# Tuning an antibody against a DUF1488 protein

The starting design is an antibody Fv whose loops rest against strands and neighbouring loops of its target, a DUF1488 domain-containing protein. All structures and binding outcomes here are computed predictions, not assay measurements.

Target: MEQSLRNFALSHNGQSVTFDIVVQKRAIGCSITRDALERHFWLERGADESHLSKAFGNGQRRITAVAERKALAKGSTHVLITADDFEYR

Starting design: VH: QVQLVQSGAEVKKPGSSVKVSCKASGYSFSSMTLSWVRQAPGQGLEYLGIIVISYGEANYNEKFKGRVTITADKSTSTAYMELSSLRSEDTAVYYCARLRHRRSTHNAPPAVWGQGTMVTVSS VL: DVVMTQSPLSLPVTLGQPASISCRSSQSLLGDDGINLLYWFQQRPGQSPRRLIYEASNRDSGVPDRFSGSGSGTDFTLKISRVEAEDVGVYYCMQDLVYPLTFGQGTKLEIK

A model of the two together, with the target as the first chain:
């Protein structure tokens, strides 16, 4: 079990989960929207914060992989992950 | 509440190295992301680098060209910044700080700065 | 590197009067989530810096409400509605959108 992957927090308004990753020795601040968790990680609409945390935790490996991919495409220290990042366009 | 306590002032000769410690208390050290910033006398703030403790990975300001090494020891809850090949221009107060905001539903914790460590480089 | 330009660099103010400090970045600090990654710090004489404002406009815990931040993109402002003696010090803006993290030059606020 990696201690590093349990480091996340709910956003101020409960509409996202925030966490840090490291990509190519760059510390990247990440957020994933509640909407993305609802659409792709079995979070029920209107679910409370404990369910939000659980949905994030259960999907964390996949979410981290998407965050890493976005961070490599961008030059910023922060990445927003939305439902679109998990969808075929 | 998080506190960052730094090692004491140091006087160094040019060409030597200095290693400043930063001990954290109050929250889990392994979940922190810590930055190092310096301030030459009468001057502004300058970023040296950042470490994500859980990953043990550091990012450095390229201005320092590999002279800076940032590490952490989880067993002692202490981060370190080592600056090598010291020059007189490296005379400054060195700070460790938690600068990066983490948004949370439980109130964002405030930014935390160590008290600073004066490093004087003189012959 | 993102250049952060503050103005004025020296700001003498009469007690009880407002103060306004500008910070300009060489590129937009607006993140892809619509949040400006711009931060304001205060450094009182002889002390470590202290964060006042995070994400352009949010006051940190314990910061008096006479401090406010505004702006977006490349232009940001820190305002003090009524300057008090304890506000003497140097104010810095910082961006955390692009590595390396960079600070403005600082604005020294003094009481006339």
């Amino acid at each position: 079990m990696e201690q590093s992957l349990r480091n996340f927090a709910l956003s101020h308004n409960g509409q996202s989960v925030t966490f840090d990753i490291v990509v190519q020795k760059r510390a990247i601040g990440c957020s994933i929207t509640r909407d993305a968790l609802e659409r792709h990680f079995w979070l029920e609409r209107g679910a409370d914060e404990s369910h939000l945390s659980k949905a994030f935790g259960n999907g964390q490996r996949r979410i981290t992989a998407v965050a890493e991919r976005k961070a490599l495409a961008k030059g910023s220290t922060h990445v927003l992950i939305t439902a679109d990042d998990f969808e075929y366009r | 509440q998080v506190q960052l306590v730094q090692s004491g002032a140091e006087v160094k000769k040019p060409g030597s190295s200095v290693k400043v410690s930063c001990k954290a208390s109050g929250y889990s050290f392994s979940s922190m992301t810590l930055s190092w910033v310096r301030q030459a006398p009468g001057q502004g703030l300058e970023y040296l680098g950042i470490i994500v403790i859980s990953y043990g990975e550091a990012n450095y300001n390229e201005k320092f060209k590999g002279r800076v090494t940032i590490t952490a020891d989880k067993s002692t809850s202490t981060a370190y910044m080592e600056l090598s090949s010291l020059r007189s221009e490296d005379t400054a107060v060195y700070y460790c700080a938690r600068l990066r905001h983490r948004r949370s539903t439980h109130n964002a914790p405030p930014a935390v700065w160590g008290q600073g460590t004066m490093v004087t480089v003189s012959s | 590197d993102v250049v952060m330009t503050q103005s004025p660099l020296s700001l003498p103010v009469t007690l009880g009067q407002p103060a306004s400090i500008s910070c300009r970045s060489s590129q937009s600090l607006l993140g892809d989530d619509g949040i400006n990654l711009l931060y304001w710090f205060q450094q009182r004489p002889g002390q470590s810096p202290r964060r006042l404002i995070y994400e352009a406009s949010n006051r940190d815990s314990g910061v008096p409400d006479r401090f406010s931040g505004s702006g977006s993109g490349t232009d940001f402002t820190l305002k003090i509605s009524r300057v008090e003696a304890e506000d003497v010090g140097v104010y810095y803006c910082m961006q955390d959108l692009v590595y390396p993290l960079t600070f403005g030059q600082g604005t020294k606020l003094e009481i006339k």

Numbering is sequential along each chain. The heavy chain covers the target's L10 loop and D20 to S31 region, while the light chain meets target K74 to L80. Both hydrogen-bond to the backbone of target A27.

Each step modifies the template, the best design so far. Swaps carry forward only when a variant becomes the template.

## Step 1

What happens with heavy-chain Y to F at position 55, plus light-chain D to G at 96 and Y to H at 99? Y55 lies against target I21 and V22, D96's backbone hydrogen-bonds to target T77 and H78, and Y99 supplies a bond to target A27.

Result: The variant ranks far worse and cannot be placed reliably, leaving the responsible swap unclear.

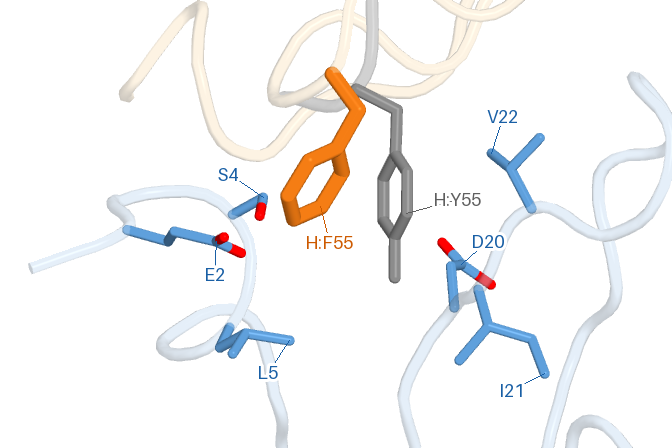
Heavy-chain Y to F at 55, overlaid on the template's pose: old side chain gray, new orange, and target residues, including I21 and V22, blue. In every panel, a dashed line is a polar contact in that particular model; the text counts only contacts that most of the models share.

## Step 2

What about heavy-chain A to H at position 58 and S to L at 104, with light-chain Y to L at 99? A58 grazes target K25, S104 skims target A9 to H12, and Y99 contacts target R26, A27 and T77.

Result: This is a poorer predicted binder, with an uncertain pose. Leucine cannot reproduce Y99's side-chain hydrogen bond, which may contribute.

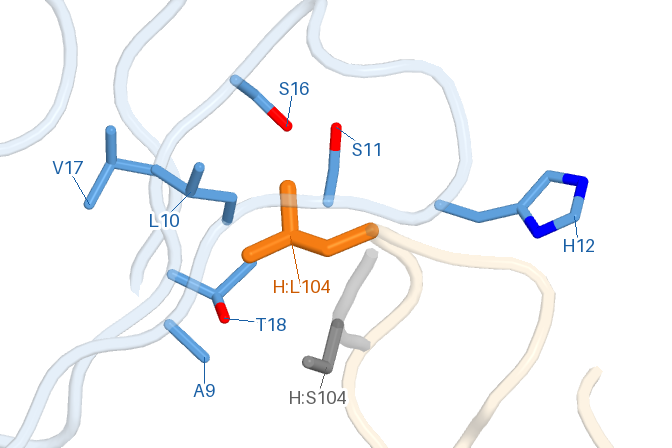
Heavy-chain S to L at 104, overlaid on the template's pose near target A9 to H12.

## Step 3

How do heavy-chain R to T at position 100 and S to T at 104 fare with light-chain D to F at 32? R100 hydrogen-bonds to target A27, S104 makes only glancing contact, and D32 forms a salt bridge with target K74.

Result: Predicted binding is far weaker, and no dependable pose emerges. Removing two charged contact residues is a plausible cause.

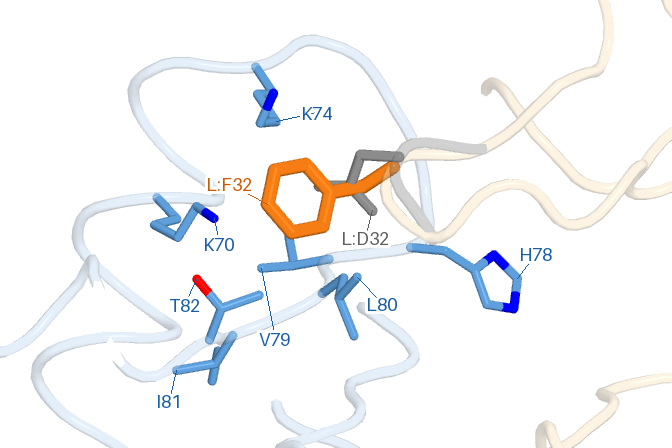
Light-chain D to F at 32, overlaid on the template's pose near target K74 and L80.

## Step 4

What follows from heavy-chain V to W at position 52 and T to V at 105, with light-chain Y to L at 99? V52 sits against target V22 and A27, T105 against target L10, and Y99 bonds to target A27.

Result: The design ranks far worse, its placement unresolved. Tryptophan may crowd valine's spot, compounding the loss of Y99.

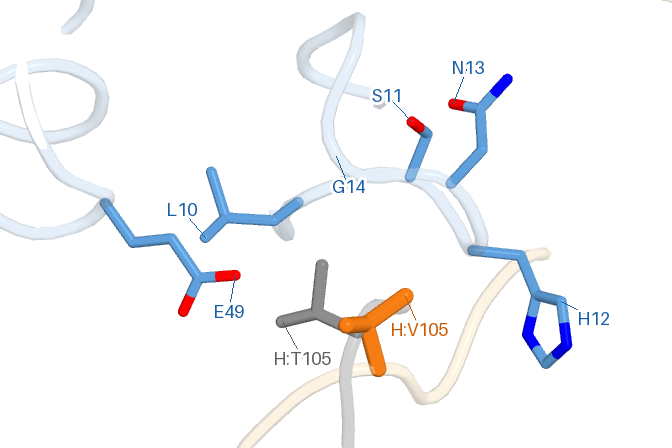
Heavy-chain T to V at 105, near target L10 and H12.

## Step 5

Does light-chain D to E at position 96 matter? D96 hydrogen-bonds to target T77 and H78 through its backbone.

Result: The ranking is essentially unchanged. E96 keeps the bond to target T77 but not H78, and heavy-chain T105 releases target L10. A backbone contact probably tolerates the longer side chain.

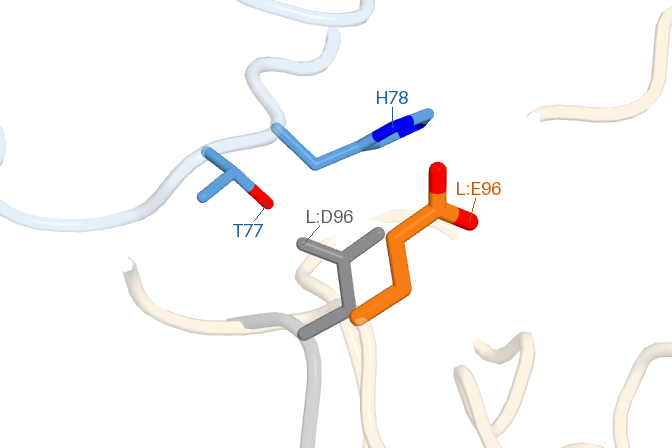
Light-chain D to E at 96, beside target T77 and H78.

## Step 6

What does heavy-chain S to R at position 104 do? S104 skims target A9 to H12.

Result: Predicted binding stays about level. Arginine also only brushes that loop, apparently finding no partner for its charge. Heavy-chain R103 loses its hydrogen bond to target S31.

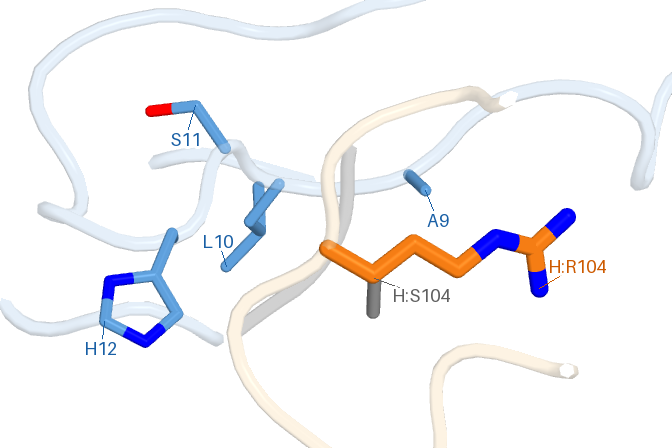
Heavy-chain S to R at 104, beside target A9 to H12.

## Step 7

What about heavy-chain S to K at position 54, with light-chain V to R at 98 and Y to A at 99? S54 has no lasting contact, V98 grazes target T77, and Y99 lies across target R26, A27 and T77.

Result: The swaps are expected to reduce affinity sharply, and the pose is unreliable. Losing tyrosine's ring and hydroxyl could explain this, as could the added positive charges.

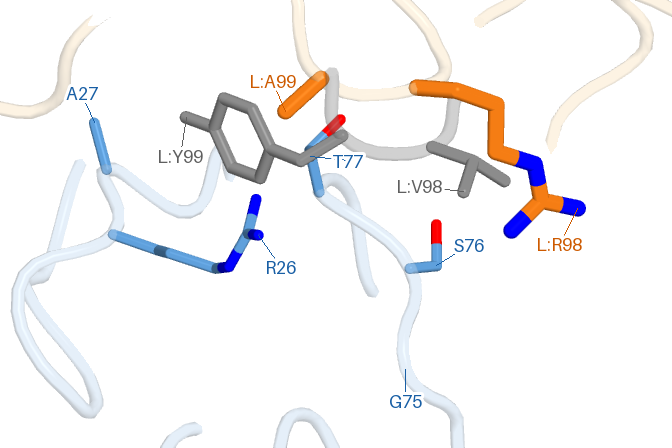
Light-chain Y to A at 99 and V to R at 98, near target R26, A27 and T77.

## Step 8

How do heavy-chain T to I at position 33 and H to R at 106 combine with light-chain V to Y at 98? T33 hydrogen-bonds to target D20, H106 has no regular partner, and V98 grazes target T77.

Result: This better predicted binder becomes the template. The pose shifts, with Y98 against target G75 and S76, while I33 and R106 make marginal contact. Heavy-chain R102 and R103 gain hydrogen bonds to target N7 and H78, although bonds to target K25 and S31 disappear. A flat ring may suit the exposed backbone around glycine, but its effect is not isolated.

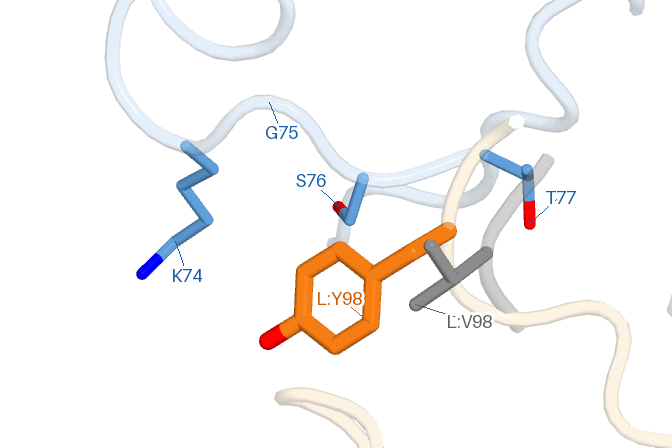
Light-chain V to Y at 98, beside target G75 and S76.

## Step 9

What comes of heavy-chain Y to N at position 55 and A to Y at 58, with light-chain L to N at 37? Y55 rests on target V22, A58 grazes target K25, and L37 brushes target T77 and H78.

Result: The variant ranks worse. N55 scarcely reaches target V22, Y58 remains peripheral and N37 loses touch. Small, polar asparagines probably cover these surfaces poorly.

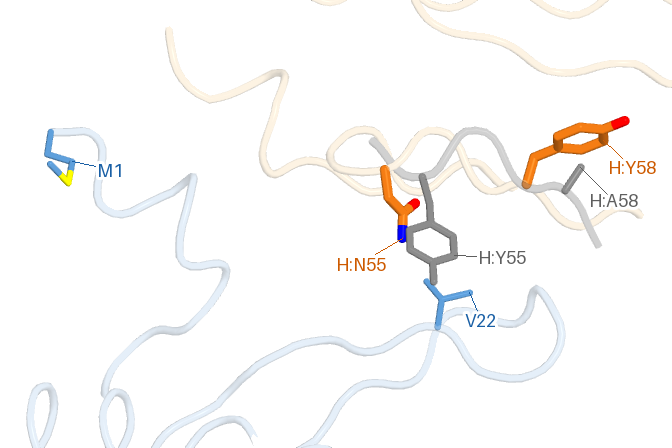
Heavy-chain Y to N at 55 and A to Y at 58, with target M1 and V22.

## Step 10

What about heavy-chain E to Q at position 57 and R to Q at 106, with light-chain L to D at 97? E57 contacts target K25, R106 grazes target A9, and L97 leans on target S76.

Result: The combination is predicted to impair binding. D97 gains hydrogen bonds to target S76 and Q106 meets target H12, but Q57 loosens, and heavy-chain R102 and R103 lose their bonds to target N7 and H78. The gains may not repay those losses or the cost of stripping water from aspartate.

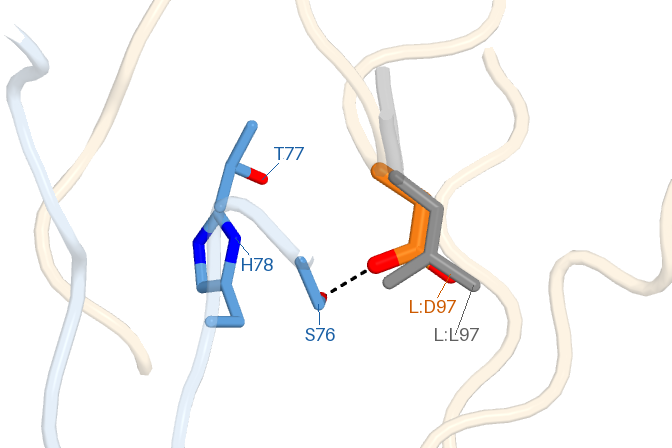
Light-chain L to D at 97, beside target S76 and T77.

## Step 11

How do charge-preserving swaps fare: heavy-chain R to K at positions 102 and 103, and light-chain D to E at 32? R102 contacts target N7 and T18 to D20, R103 bonds to target H78, and D32 touches target K74, V79 and L80.

Result: The design is predicted to bind more weakly. K102 retains only the salt bridge to target D20, K103 moves to target T18, and E32 pairs with target K74. Lysine may be a poor substitute for arginine's broad, hydrogen-bonding tip.

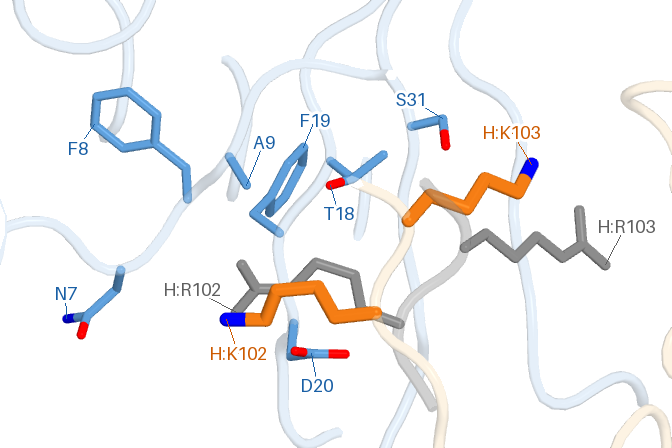
Heavy-chain R to K at 102 and 103, near target N7, T18 and D20.

## Step 12

What does heavy-chain E to Y at position 57 change? E57 lies against target K25.

Result: It ranks about the same. The ring adds contact with target V22, perhaps offset by heavy-chain T105 leaving target H12.

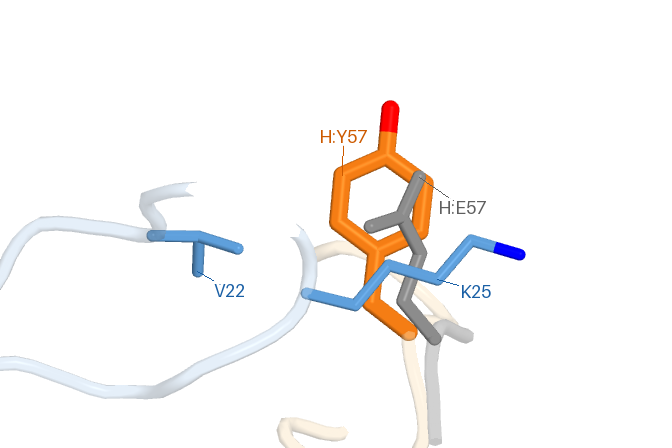
Heavy-chain E to Y at 57, beside target V22 and K25.

## Step 13

And light-chain L to Y at position 37? L37 only brushes target T77 and H78.

Result: The swap is expected to enhance affinity and joins the template. Y37 settles against target H78, plausibly because its longer, aromatic side chain suits histidine's ring. Heavy-chain R103 also engages target T18 to D20, while heavy-chain R102 releases target N7 and F19.

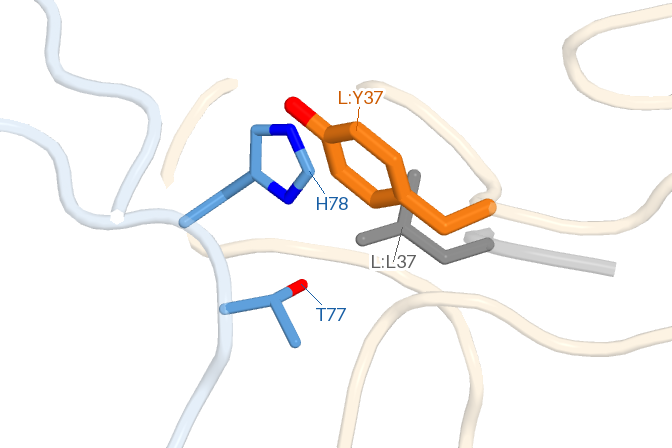
Light-chain L to Y at 37, beside target T77 and H78.

## Step 14

What happens with heavy-chain Y to W at position 55, N to W at 59 and R to P at 102? Y55 contacts target D20 and V22, N59 touches target R26, and R102 forms a salt bridge with target D20.

Result: The variant ranks better and becomes the template. W55 spreads over target M1, S4, L5, I21 and V22, and W59 over target K25 and R26. The broad rings may outweigh the lost salt bridge, and proline may stiffen its loop, but these contributions cannot be separated.

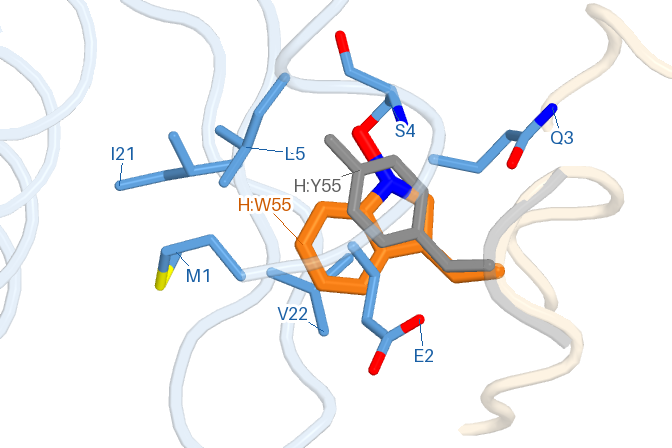
Heavy-chain Y to W at 55, near target M1, L5, I21 and V22.

## Step 15

How does heavy-chain S to W at position 104 fare? S104 now touches target N7 and bonds through its backbone to target D20.

Result: The design is predicted to bind more tightly and takes over as template. W104 covers target N7, F8 and D20, while heavy-chain W55 trades target L5 for D20. The ring likely buries surface beyond serine's reach, in different surroundings from those arginine meets in step 6.

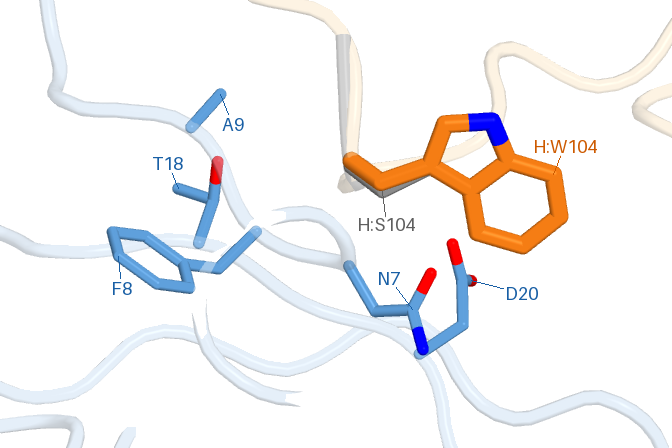
Heavy-chain S to W at 104, beside target N7, F8 and D20.

## Step 16

What about heavy-chain R to F at position 100 and R to D at 103, with light-chain D to G at 96? R100 bonds to target A27, R103 lies along target T18 to D20 and G29, and D96's backbone bonds to target T77.

Result: This is a far poorer predicted binder. The pose shifts, and neither F100 nor D103 holds a contact. G96 keeps its backbone bond, making the arginine losses the likelier cause.

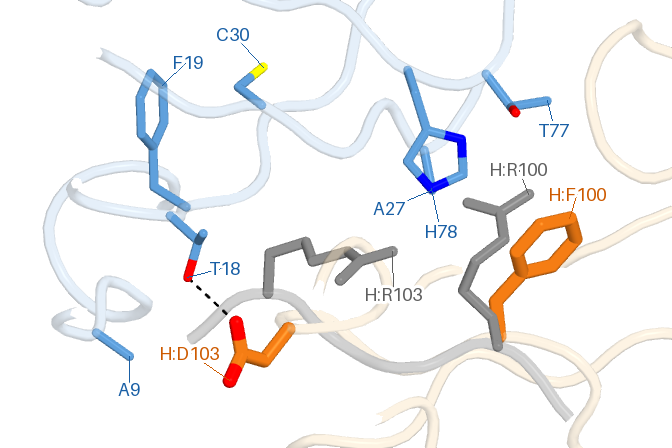
Heavy-chain R to D at 103 and R to F at 100, with target T18, F19 and A27.

## What the target wants

The best design comes from step 15 and also carries the swaps of steps 8, 13 and 14. It ranks far better than the start, with a confidently predicted interface.

Final design: VH: QVQLVQSGAEVKKPGSSVKVSCKASGYSFSSMILSWVRQAPGQGLEYLGIIVISWGEAWYNEKFKGRVTITADKSTSTAYMELSSLRSEDTAVYYCARLRHPRWTRNAPPAVWGQGTMVTVSS VL: DVVMTQSPLSLPVTLGQPASISCRSSQSLLGDDGINYLYWFQQRPGQSPRRLIYEASNRDSGVPDRFSGSGSGTDFTLKISRVEAEDVGVYYCMQDLYYPLTFGQGTKLEIK

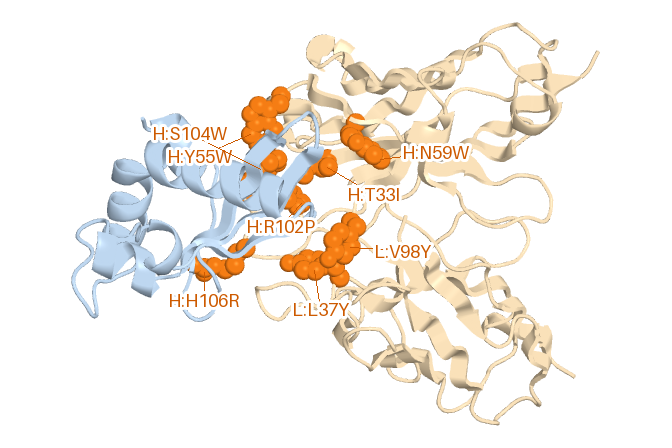
The final complex, with the target pale blue, the binder pale orange and changed side chains as orange spheres.

The predictions favor hydrogen bonds to the target's backbone: heavy-chain R100 and light-chain Y99 to target A27, light-chain D32 to target L80, and the backbone of light-chain L97 to target T77. Long arginines fit at heavy-chain 103, along target T18 to D20, and at 106, pairing with target E49.

Around these anchors, they favor aromatic rings. Single swaps support light-chain Y37 against target H78 and heavy-chain W104 against target N7 and F8. Heavy-chain W55 and W59 and light-chain Y98 have support only in combinations, and a ring at heavy-chain 57 makes little difference.

The predictions discourage replacing light-chain Y99 or heavy-chain R100 and R103, or putting asparagine at heavy-chain 55 and light-chain 37. Every such variant ranks worse, though each also carries other swaps.